Binder mutations against an OB domain-containing protein

The surface we are looking at belongs to an OB domain-containing protein from a Candidatus Moranbacteria bacterium. It runs across several beta strands and the loops beside them, mixing greasy side chains with acidic and basic ones. The binder that covers it is a minibinder of 94 residues.

The target's sequence is MDNEYVELKNLEQYIGQQVRISGIVEEIEDHGGILFLNIRDLEFFIRALVIPDKERAFSVAKNIKRGYLVDLLGLVKKSPLSSNDFLCEIEVETLAIISARTRVANIIKIAESE

The starting binder's sequence is SKSSLDKALDELRKMAKEEGLEVKVDKENRRIELINPATGKRLRGMIEEPDPDHPLDDVSVVFRTKKGLIMMEFDEDGKPSTTSAFDELVEMLR

The predicted pose of the binder on its target:
């Protein structure tokens, strides 16, 4: 179960379970030291929460930018009450950048090395 | 003149045709499919193009697979940065 990718459209079926997902980062928000990743897979979106206690994942999350392709393992939780939504969210255990947007990453590297 | 997205899609269609695959594009909704008509298998995907605030980003196409999302990136001339992602997609569609 936790080795196979779950599609975001099916995430509600996995509340209380650890799942693996991948997606494109649409937005990163910092709220009180917790990083929230808004992740897209086709027409579906999910919020992934990265807390500082997960030190390796948190370090990775600080380097994520919009457009990055990411892979994560995390616990599916029912989202707290929000107006009009009953969305799930994921508390991240592990996080990896699978693909950074190449031209942006290359430009940053060149500037740092000079 | 032809956009970076149009160049990338033209190259992807060429690559797909060489492998007997079809490409369906919905630019308005930023959706794409790669289809093997011989097997009936298909992969759905997303088109990611630079937004105006990040004009140096590459065009990419990302496909949903059993192994997660697989990304193809294309330079401004429409050339893919690697062929290994496409080779994997072809194999999944056999």
């Amino acid at each position: 179960m936790d080795n196979e990718y779950v599609e975001l459209k099916n995430l509600e079926q996995y509340i209380g379970q650890q799942v693996r997902i991948s997606g494109i980062v649409e937005e990163i928000e910092d709220h009180g030291g917790i990083l929230f990743l808004n992740i897209r897979d086709l027409e579906f979106f999910i919020r992934a929460l990265v807390i500082p206690d997960k030190e390796r994942a948190f370090s990775v999350a600080k380097n994520i930018k919009r457009g990055y392709l990411v892979d994560l393992l995390g616990l599916v939780k029912k989202s707290p009450l929000s107006s009009n939504d009953f969305l799930c969210e994921i508390e991240v255990e592990t996080l990896a950048i699978i693909s950074a947007r190449t031209r942006v990453a290359n430009i940053i590297k060149i500037a740092e090395s000079e | 003149s032809k956009s970076s997205l149009d160049k990338a899609l033209d190259e992807l269609r060429k690559m797909a045709k060489e492998e007997g695959l079809e490409v369906k594009v919905d630019k308005e909704n930023r959706r794409i499919e790669l289809i093997n008509p011989a097997t009936g298998k298909r992969l759905r995907g997303m088109i990611e193009e630079p937004d105006p605030d990040h004009p140096l980003d590459d065009v990419s196409v990302v496909f949903r697979t059993k192994k997660g999302l697989i990304m193809m990136e294309f330079d401004e001339d429409g050339k893919p940065s690697t062929t290994s992602a496409f080779d994997e997609l072809v194999e999944m569609l056999r």

Every structure and effect here comes from a structure prediction model, not from measurement, and real binding may differ. Each mutant is compared with the template, the best design so far. At first that is the starting binder, which the model cannot place on the target with any confidence.

We begin with glutamate in place of Asp57, in a binder loop, and computed binding stays about level. The glutamate grazes the target's Thr102 and Arg103. It keeps the negative charge and adds reach, but makes no salt bridge with the arginine, and the template is unchanged.

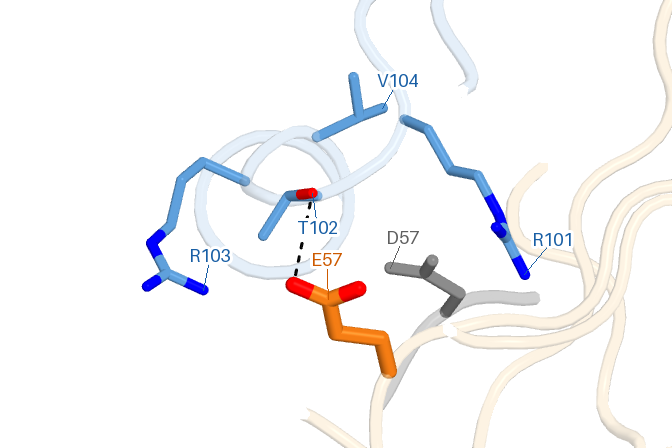
Glutamate (orange) in place of the binder's Asp57 (gray), with target residues Arg101 through Val104 in blue. Only one of the repeated predictions is pictured each time, with dashes for its possible hydrogen bonds; a bond that most other predictions lack is treated as absent in the text.

Now take leucine in place of Arg64 and histidine in place of Leu69, on the binder's fourth and fifth strands. This mutant is a poorer predicted binder. One site loses a charge while the other turns more polar, but with no reliable pose before or after, contacts cannot tell us which matters.

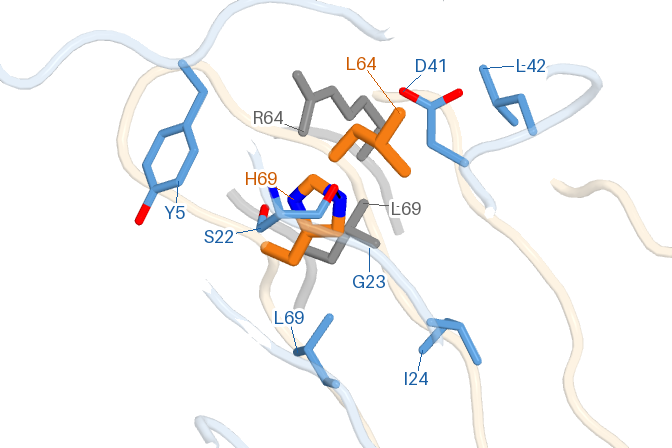
Leucine in place of Arg64 and histidine in place of Leu69, with target residues including Ser22, Ile24, Leu42 and the target's own Leu69.

Glutamate in place of Ser60, on the fourth strand, together with glutamine in place of Leu69, is predicted to diminish binding. The pair adds an acid and removes a hydrophobic side chain. The binder's placement remains uncertain, so we cannot blame either mutation, and both are dropped.

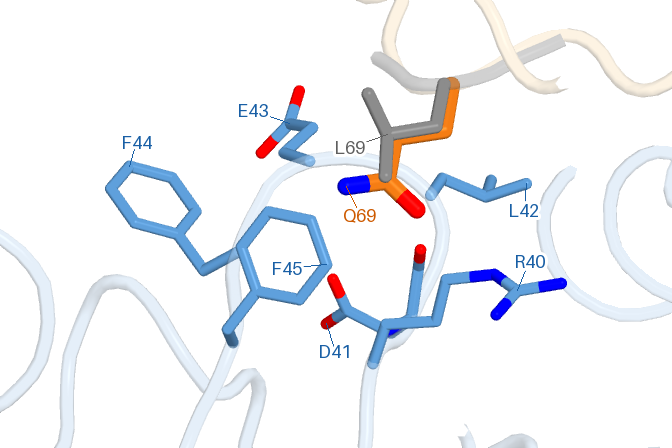
Glutamine in place of Leu69, with the old binder laid onto the new pose and target residues Arg40 through Phe45.

With asparagine in place of Leu69, the score hardly moves. The model does give this asparagine a hydrogen bond to the backbone of the target's Ser22, and rests it against the target's Leu69. An amide suits an exposed backbone, yet these contacts bring no clear gain, so the leucine stays.

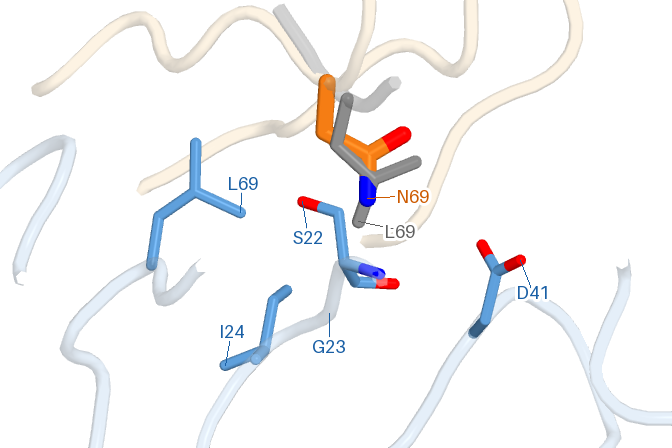
Asparagine in place of the binder's Leu69, with the target's Ser22, Gly23, Ile24, Asp41 and Leu69.

Phenylalanine in place of Leu56, back in the binder loop, makes a predicted binder about equal to the template. The ring leans on the target's Ala105. An alanine offers little surface for so large a ring to bury, which may be why the contact earns no advantage.

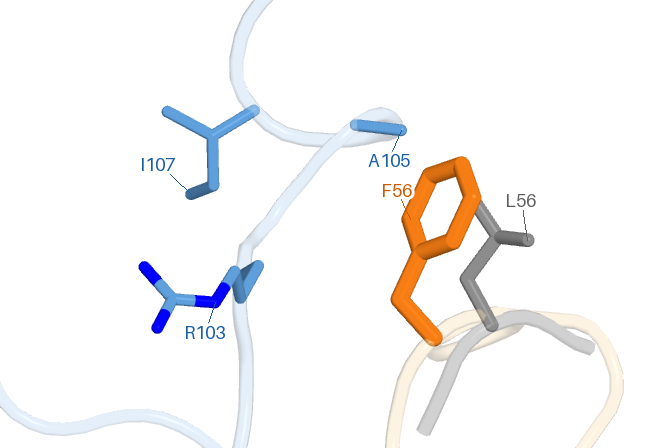
Phenylalanine in place of Leu56, with the target's Arg103, Ala105 and Ile107.

Isoleucine in place of Leu56 leaves computed binding much as it was. The branched side chain finds no lasting partner on the target. Exchanging one hydrophobic shape for another here seems to matter little, and we still have the starting binder as our template.

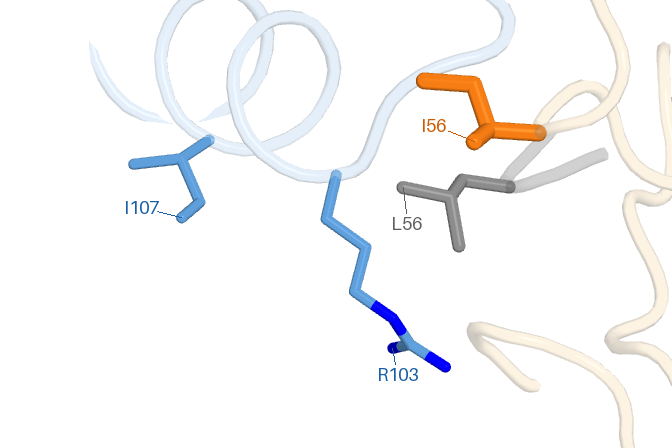
Isoleucine in place of Leu56, with the target's Arg103 and Ile107.

Next comes glutamine in place of Leu56 with leucine in place of Arg64, and computed binding goes up sharply. The binder now settles on the target, with its Leu64 against the target's Glu7 and Leu42, while its Gln56 holds no steady contact. Leucine against leucine is a natural hydrophobic match, and it is tempting to credit that. But neither mutation is tested alone, and Leu64 also appeared in the poorer mutant carrying His69. The two go forward together as the new template.

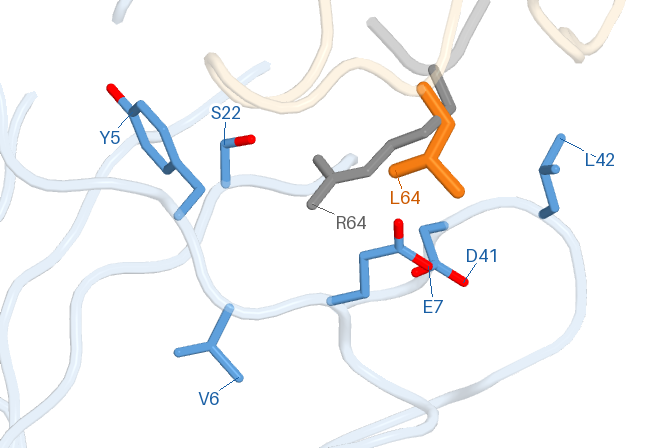
Leucine in place of Arg64, with target residues including Tyr5, Glu7, Asp41 and Leu42.

On this template, leucine in place of Pro55 is predicted to have little effect on binding. The loop proline had no consistent contact, and the leucine just brushes the target's Thr102. Nearby, the binder's His54 meets the target's Arg66, and the binder's Gln56 hydrogen bonds to that arginine's backbone and lies against the target's Arg101. Removing proline's ring may let the loop rearrange, but the added contacts yield no clear benefit, and the template keeps its proline.

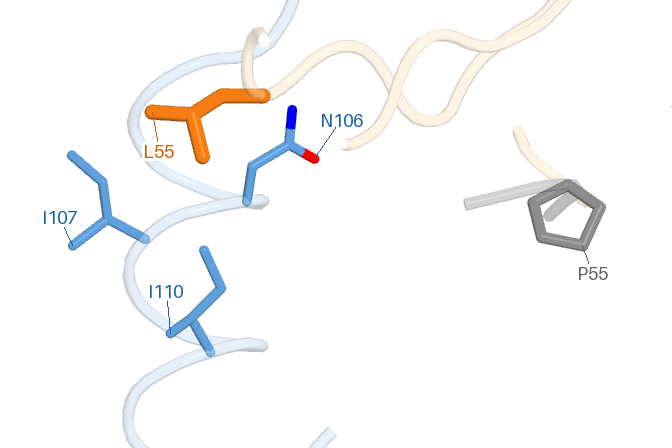
Leucine in place of Pro55, with the old binder laid onto the new pose and the target's Asn106, Ile107 and Ile110.

Tryptophan in place of Arg44, on the third strand, and aspartate in place of His54, in the loop, give a far poorer predicted binder. The arginine lay against the target's Leu42, though close to the like charge of the target's Lys9, and the histidine had no steady partner. Removing that repulsion might sound helpful, yet the model can no longer place the binder reliably. The bulky ring, the new acid or both could be responsible, and neither is kept.

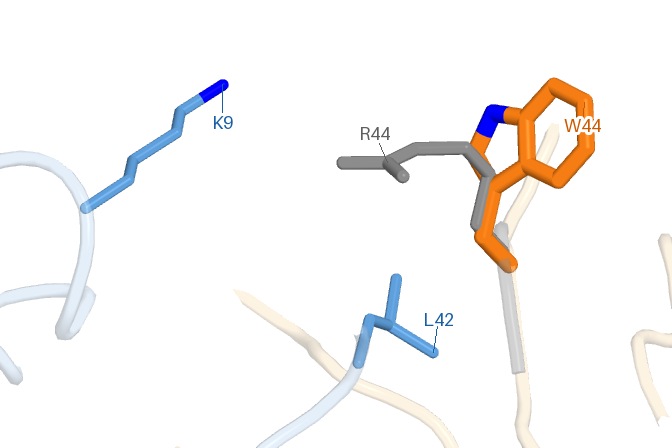
Tryptophan in place of Arg44, with the mutant laid onto the earlier design's pose and the target's Lys9 and Leu42.

Threonine in place of Asp57 plus arginine in place of Leu69 is predicted to diminish binding greatly. In the template, the aspartate only skims the target's Thr102. The binder's Leu69 does more, hydrogen bonding through its backbone to the target's Ser22 and nestling against the target's Ser22, Gly23 and Leu69. The mutant has no dependable pose. A long, charged arginine plausibly fits that snug spot badly, although the loss of the acid may contribute too.

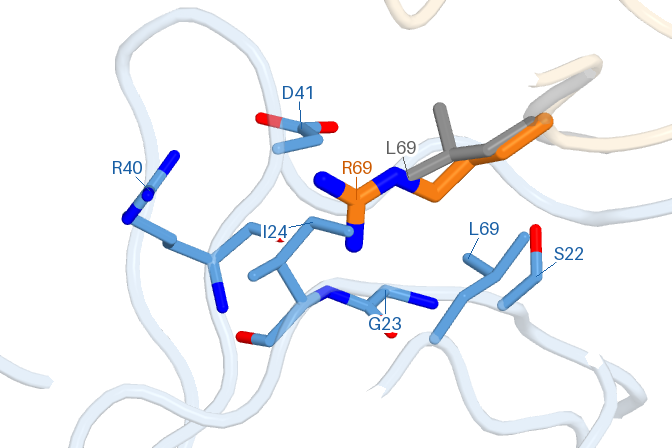
Arginine in place of the binder's Leu69, with the mutant laid onto the earlier design's pose and target residues including Ser22, Gly23, Ile24 and Leu69.

Put glutamate in place of Leu64, and computed binding goes down. The leucine touched the target's Glu7 and Leu42. The glutamate still reaches Leu42, but it brings a negative charge close to the target's Asp41. Repulsion is the likely cost, since this hydrophobic spot has acidic neighbors, and the leucine is retained.

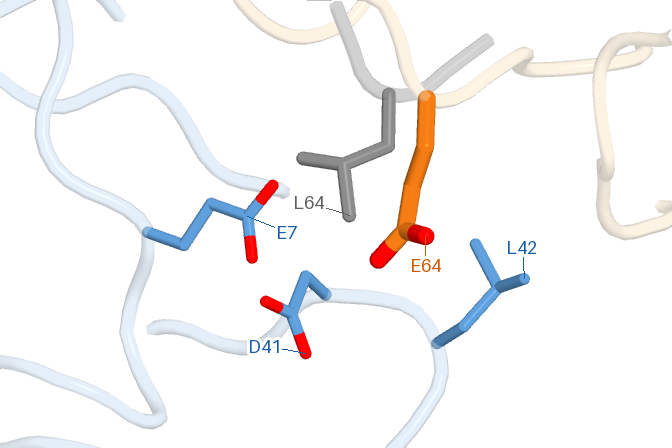
Glutamate in place of Leu64, with the target's Glu7, Asp41 and Leu42.

Phenylalanine in place of Glu49, a loop residue, is about even with the template by the score. The glutamate made only glancing contact with the target's Arg101. The ring makes no stable contact, while the binder's neighboring Pro50 comes to rest on that arginine. The side chain at 49 appears to contribute little, and the mutation is not adopted.

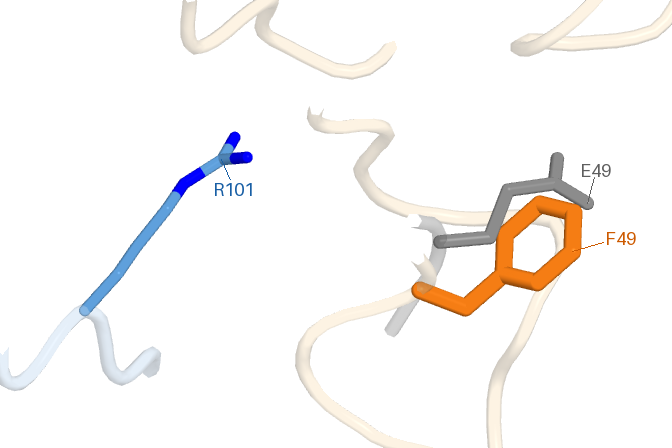
Phenylalanine in place of Glu49, with the target's Arg101.

With isoleucine in place of Met46, on the third strand, and glutamine in place of Leu64, predicted binding is essentially unchanged. Methionine touched the target's Asp41 and Leu42, whereas isoleucine reaches only Leu42. Glutamine keeps the contacts with the target's Glu7 and Leu42, which suggests that an uncharged polar group is tolerable where glutamate was not.

Other contacts shuffle. The binder's Arg31 gives up the target's Leu42 for a salt bridge with Glu43, the binder's Val62 and Leu69 gain contact with the target's Ile24 and Asp41 respectively, and the binder's Glu73 loses its hydrogen bond to the target's Ser99. These may roughly cancel, and the template stands.

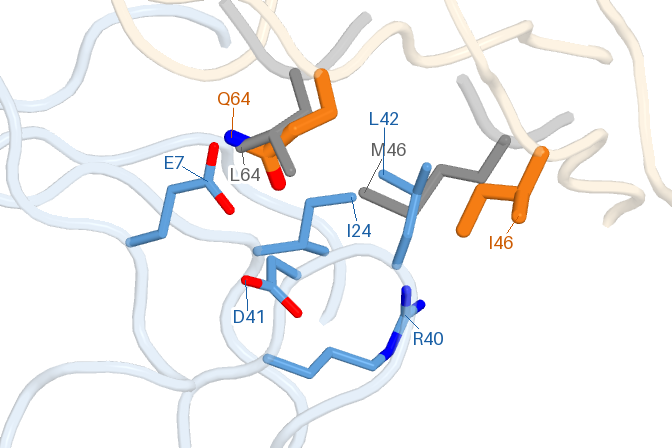
Isoleucine in place of Met46 and glutamine in place of Leu64, with the target's Glu7, Ile24, Arg40, Asp41 and Leu42.

Valine in place of Leu64 is neither superior nor inferior by the score. Although shorter, it sits against the same target residues, Glu7 and Leu42. A modest uncharged side chain seems sufficient here, but it offers no advantage, so Leu64 remains.

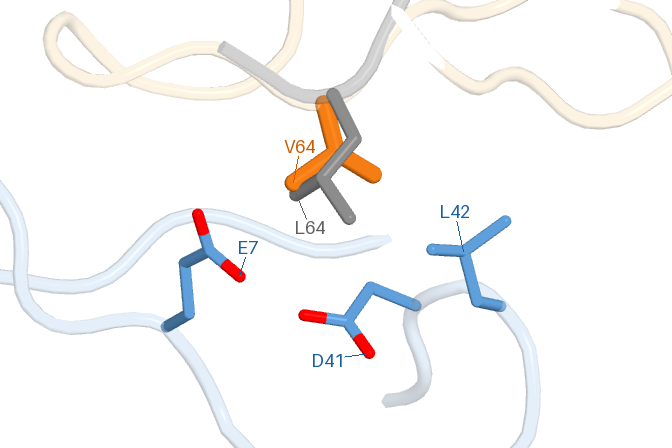
Valine in place of Leu64, with the target's Glu7, Asp41 and Leu42.

For phenylalanine in place of Met46 and alanine in place of Leu64, computed binding goes down steeply. Both original side chains helped cover the target's Leu42, and without them the pose becomes uncertain. Alanine may be too small to fill its place, or the rigid ring may crowd a space that suited flexible methionine. We cannot separate the two, and the pair is discarded.

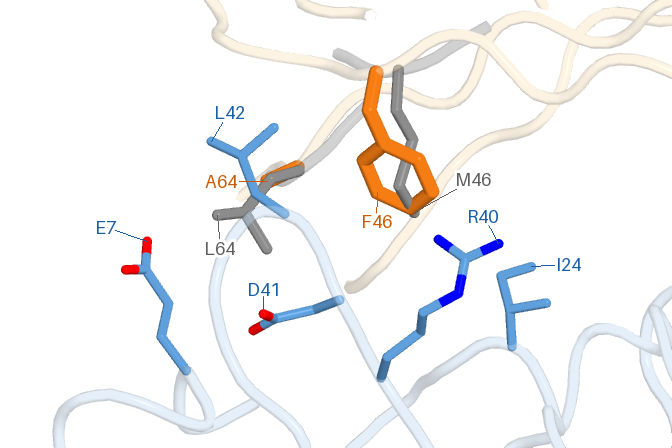
Phenylalanine in place of Met46 and alanine in place of Leu64, with the target's Glu7, Ile24, Arg40, Asp41 and Leu42.

Tryptophan in place of Val62, on the fourth strand, is predicted to boost binding. Valine scarcely reached the target's Ile24, while the broad indole ring spreads over Ile24, Asp41 and Leu42. It probably fills room that valine left empty, burying hydrophobic surface. Around it, the binder's Leu69 shifts its packing from the target's Ser22 to Ile24, and the binder's Met46 lets go of the target's Asp41. The binder's Arg31 stops resting on the target's Leu42 and gains a salt bridge with Glu43. Trp62 joins the template.

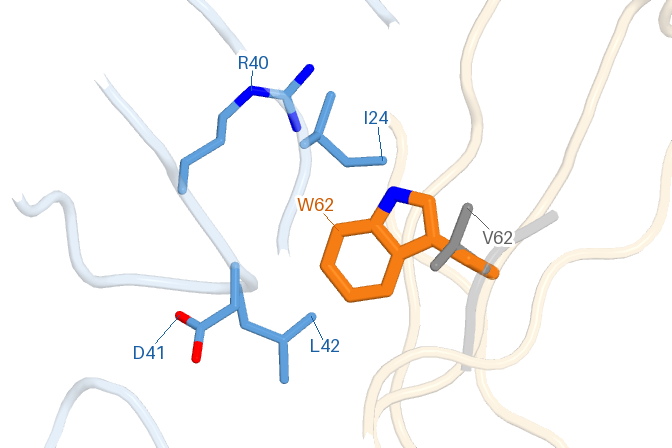
Tryptophan in place of Val62, with the target's Ile24, Arg40, Asp41 and Leu42.

Proline in place of Arg44 leaves computed binding about where it is. Like the arginine, proline touches the target's Leu42, and it carries no charge to repel the target's Lys9. Elsewhere, though, the binder's Asp58 loses its packing and salt bridge with the target's Arg103. One effect may offset the other, and the arginine stays.

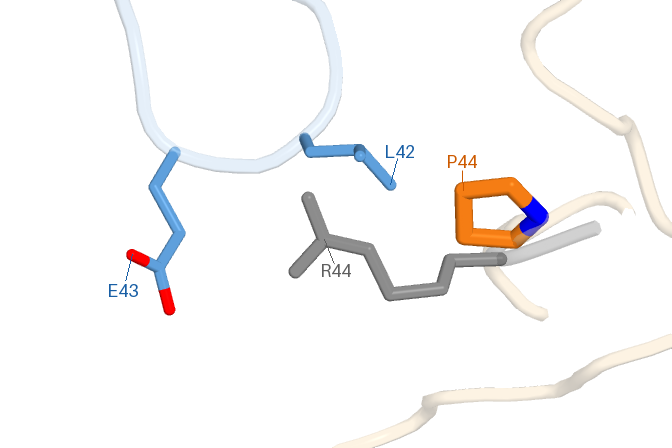
Proline in place of Arg44, with the target's Leu42 and Glu43.

We return to leucine in place of Pro55, now with Trp62 present, and the mutant is a better predicted binder. Proline had no steady contact, and leucine itself only grazes the target's Arg101 and Thr102. The larger changes are in its neighbors. The binder's Glu48 comes against the target's Arg101, a backbone hydrogen bond to that arginine is gained at the binder's Glu49 and lost at Asp58, and the binder's His54 meets the target's Arg66.

The benefit therefore seems indirect, perhaps through a reshaped loop. The same mutation was neutral before Trp62 arrived, so its value appears to depend on the rest of the interface, though the contacts do not show exactly why. It is carried forward.

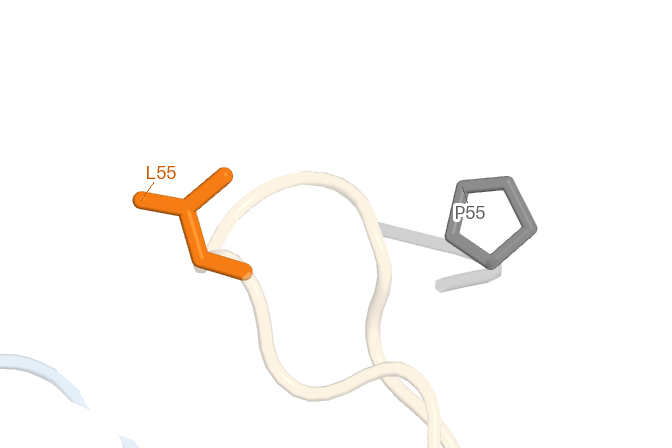
Leucine in place of Pro55, with the old binder laid onto the new pose and no target residue near enough to be drawn.

That gives us the best design overall, carrying Leu55, Gln56, Trp62 and Leu64. It is a far better predicted binder than the starting one, and its interface is modelled with confidence.

Its sequence is SKSSLDKALDELRKMAKEEGLEVKVDKENRRIELINPATGKRLRGMIEEPDPDHLQDDVSVWFLTKKGLIMMEFDEDGKPSTTSAFDELVEMLR

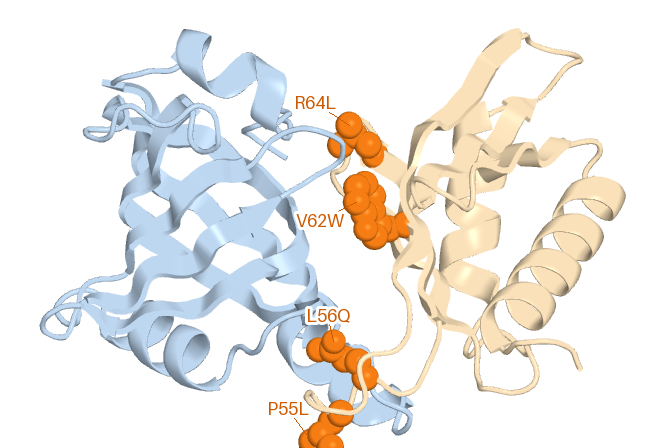
The whole final complex, with the target in pale blue, the binder in pale orange and the side chains that differ from the start as orange spheres.

So what does this target want? The predictions favor hydrophobic cover over its Ile24, Leu42 and Leu69. On the binder, that means a large aromatic at 62 and a medium, uncharged side chain at 64, where leucine and valine perform alike and glutamine is tolerated alongside Ile46. The binder's Met46 helps cover the target's Leu42, its Met71 lies against the target's Leu69, and its own Leu69 rests on the target's Gly23, Ile24 and Leu69 while hydrogen bonding through the backbone to Ser22.

Around that center, the favored design matches charges, though most of these pairings are not tested individually. The binder's Arg31 and Arg44 pair with the target's Glu43, its Glu48 with the target's Arg40, and its Asp57, Asp58 and Glu76 with the target's Arg103. Hydrogen bonds run from the binder's Glu49 backbone, Gln56 and Ser60 to the target's Arg101, from Gln56 to the target's Arg66 backbone, and from the binder's Glu73 to the target's Ser99. With Trp62 present, the predictions also prefer leucine to proline at binder position 55.

The clearest thing they disfavor is an acid at binder position 64, beside the target's Asp41. They also count against histidine, glutamine or arginine at 69, Phe46 with Ala64, and Trp44 with Asp54, but each of those binder changes comes in a double mutant, so the warning applies to the combination and cannot be pinned on a single residue.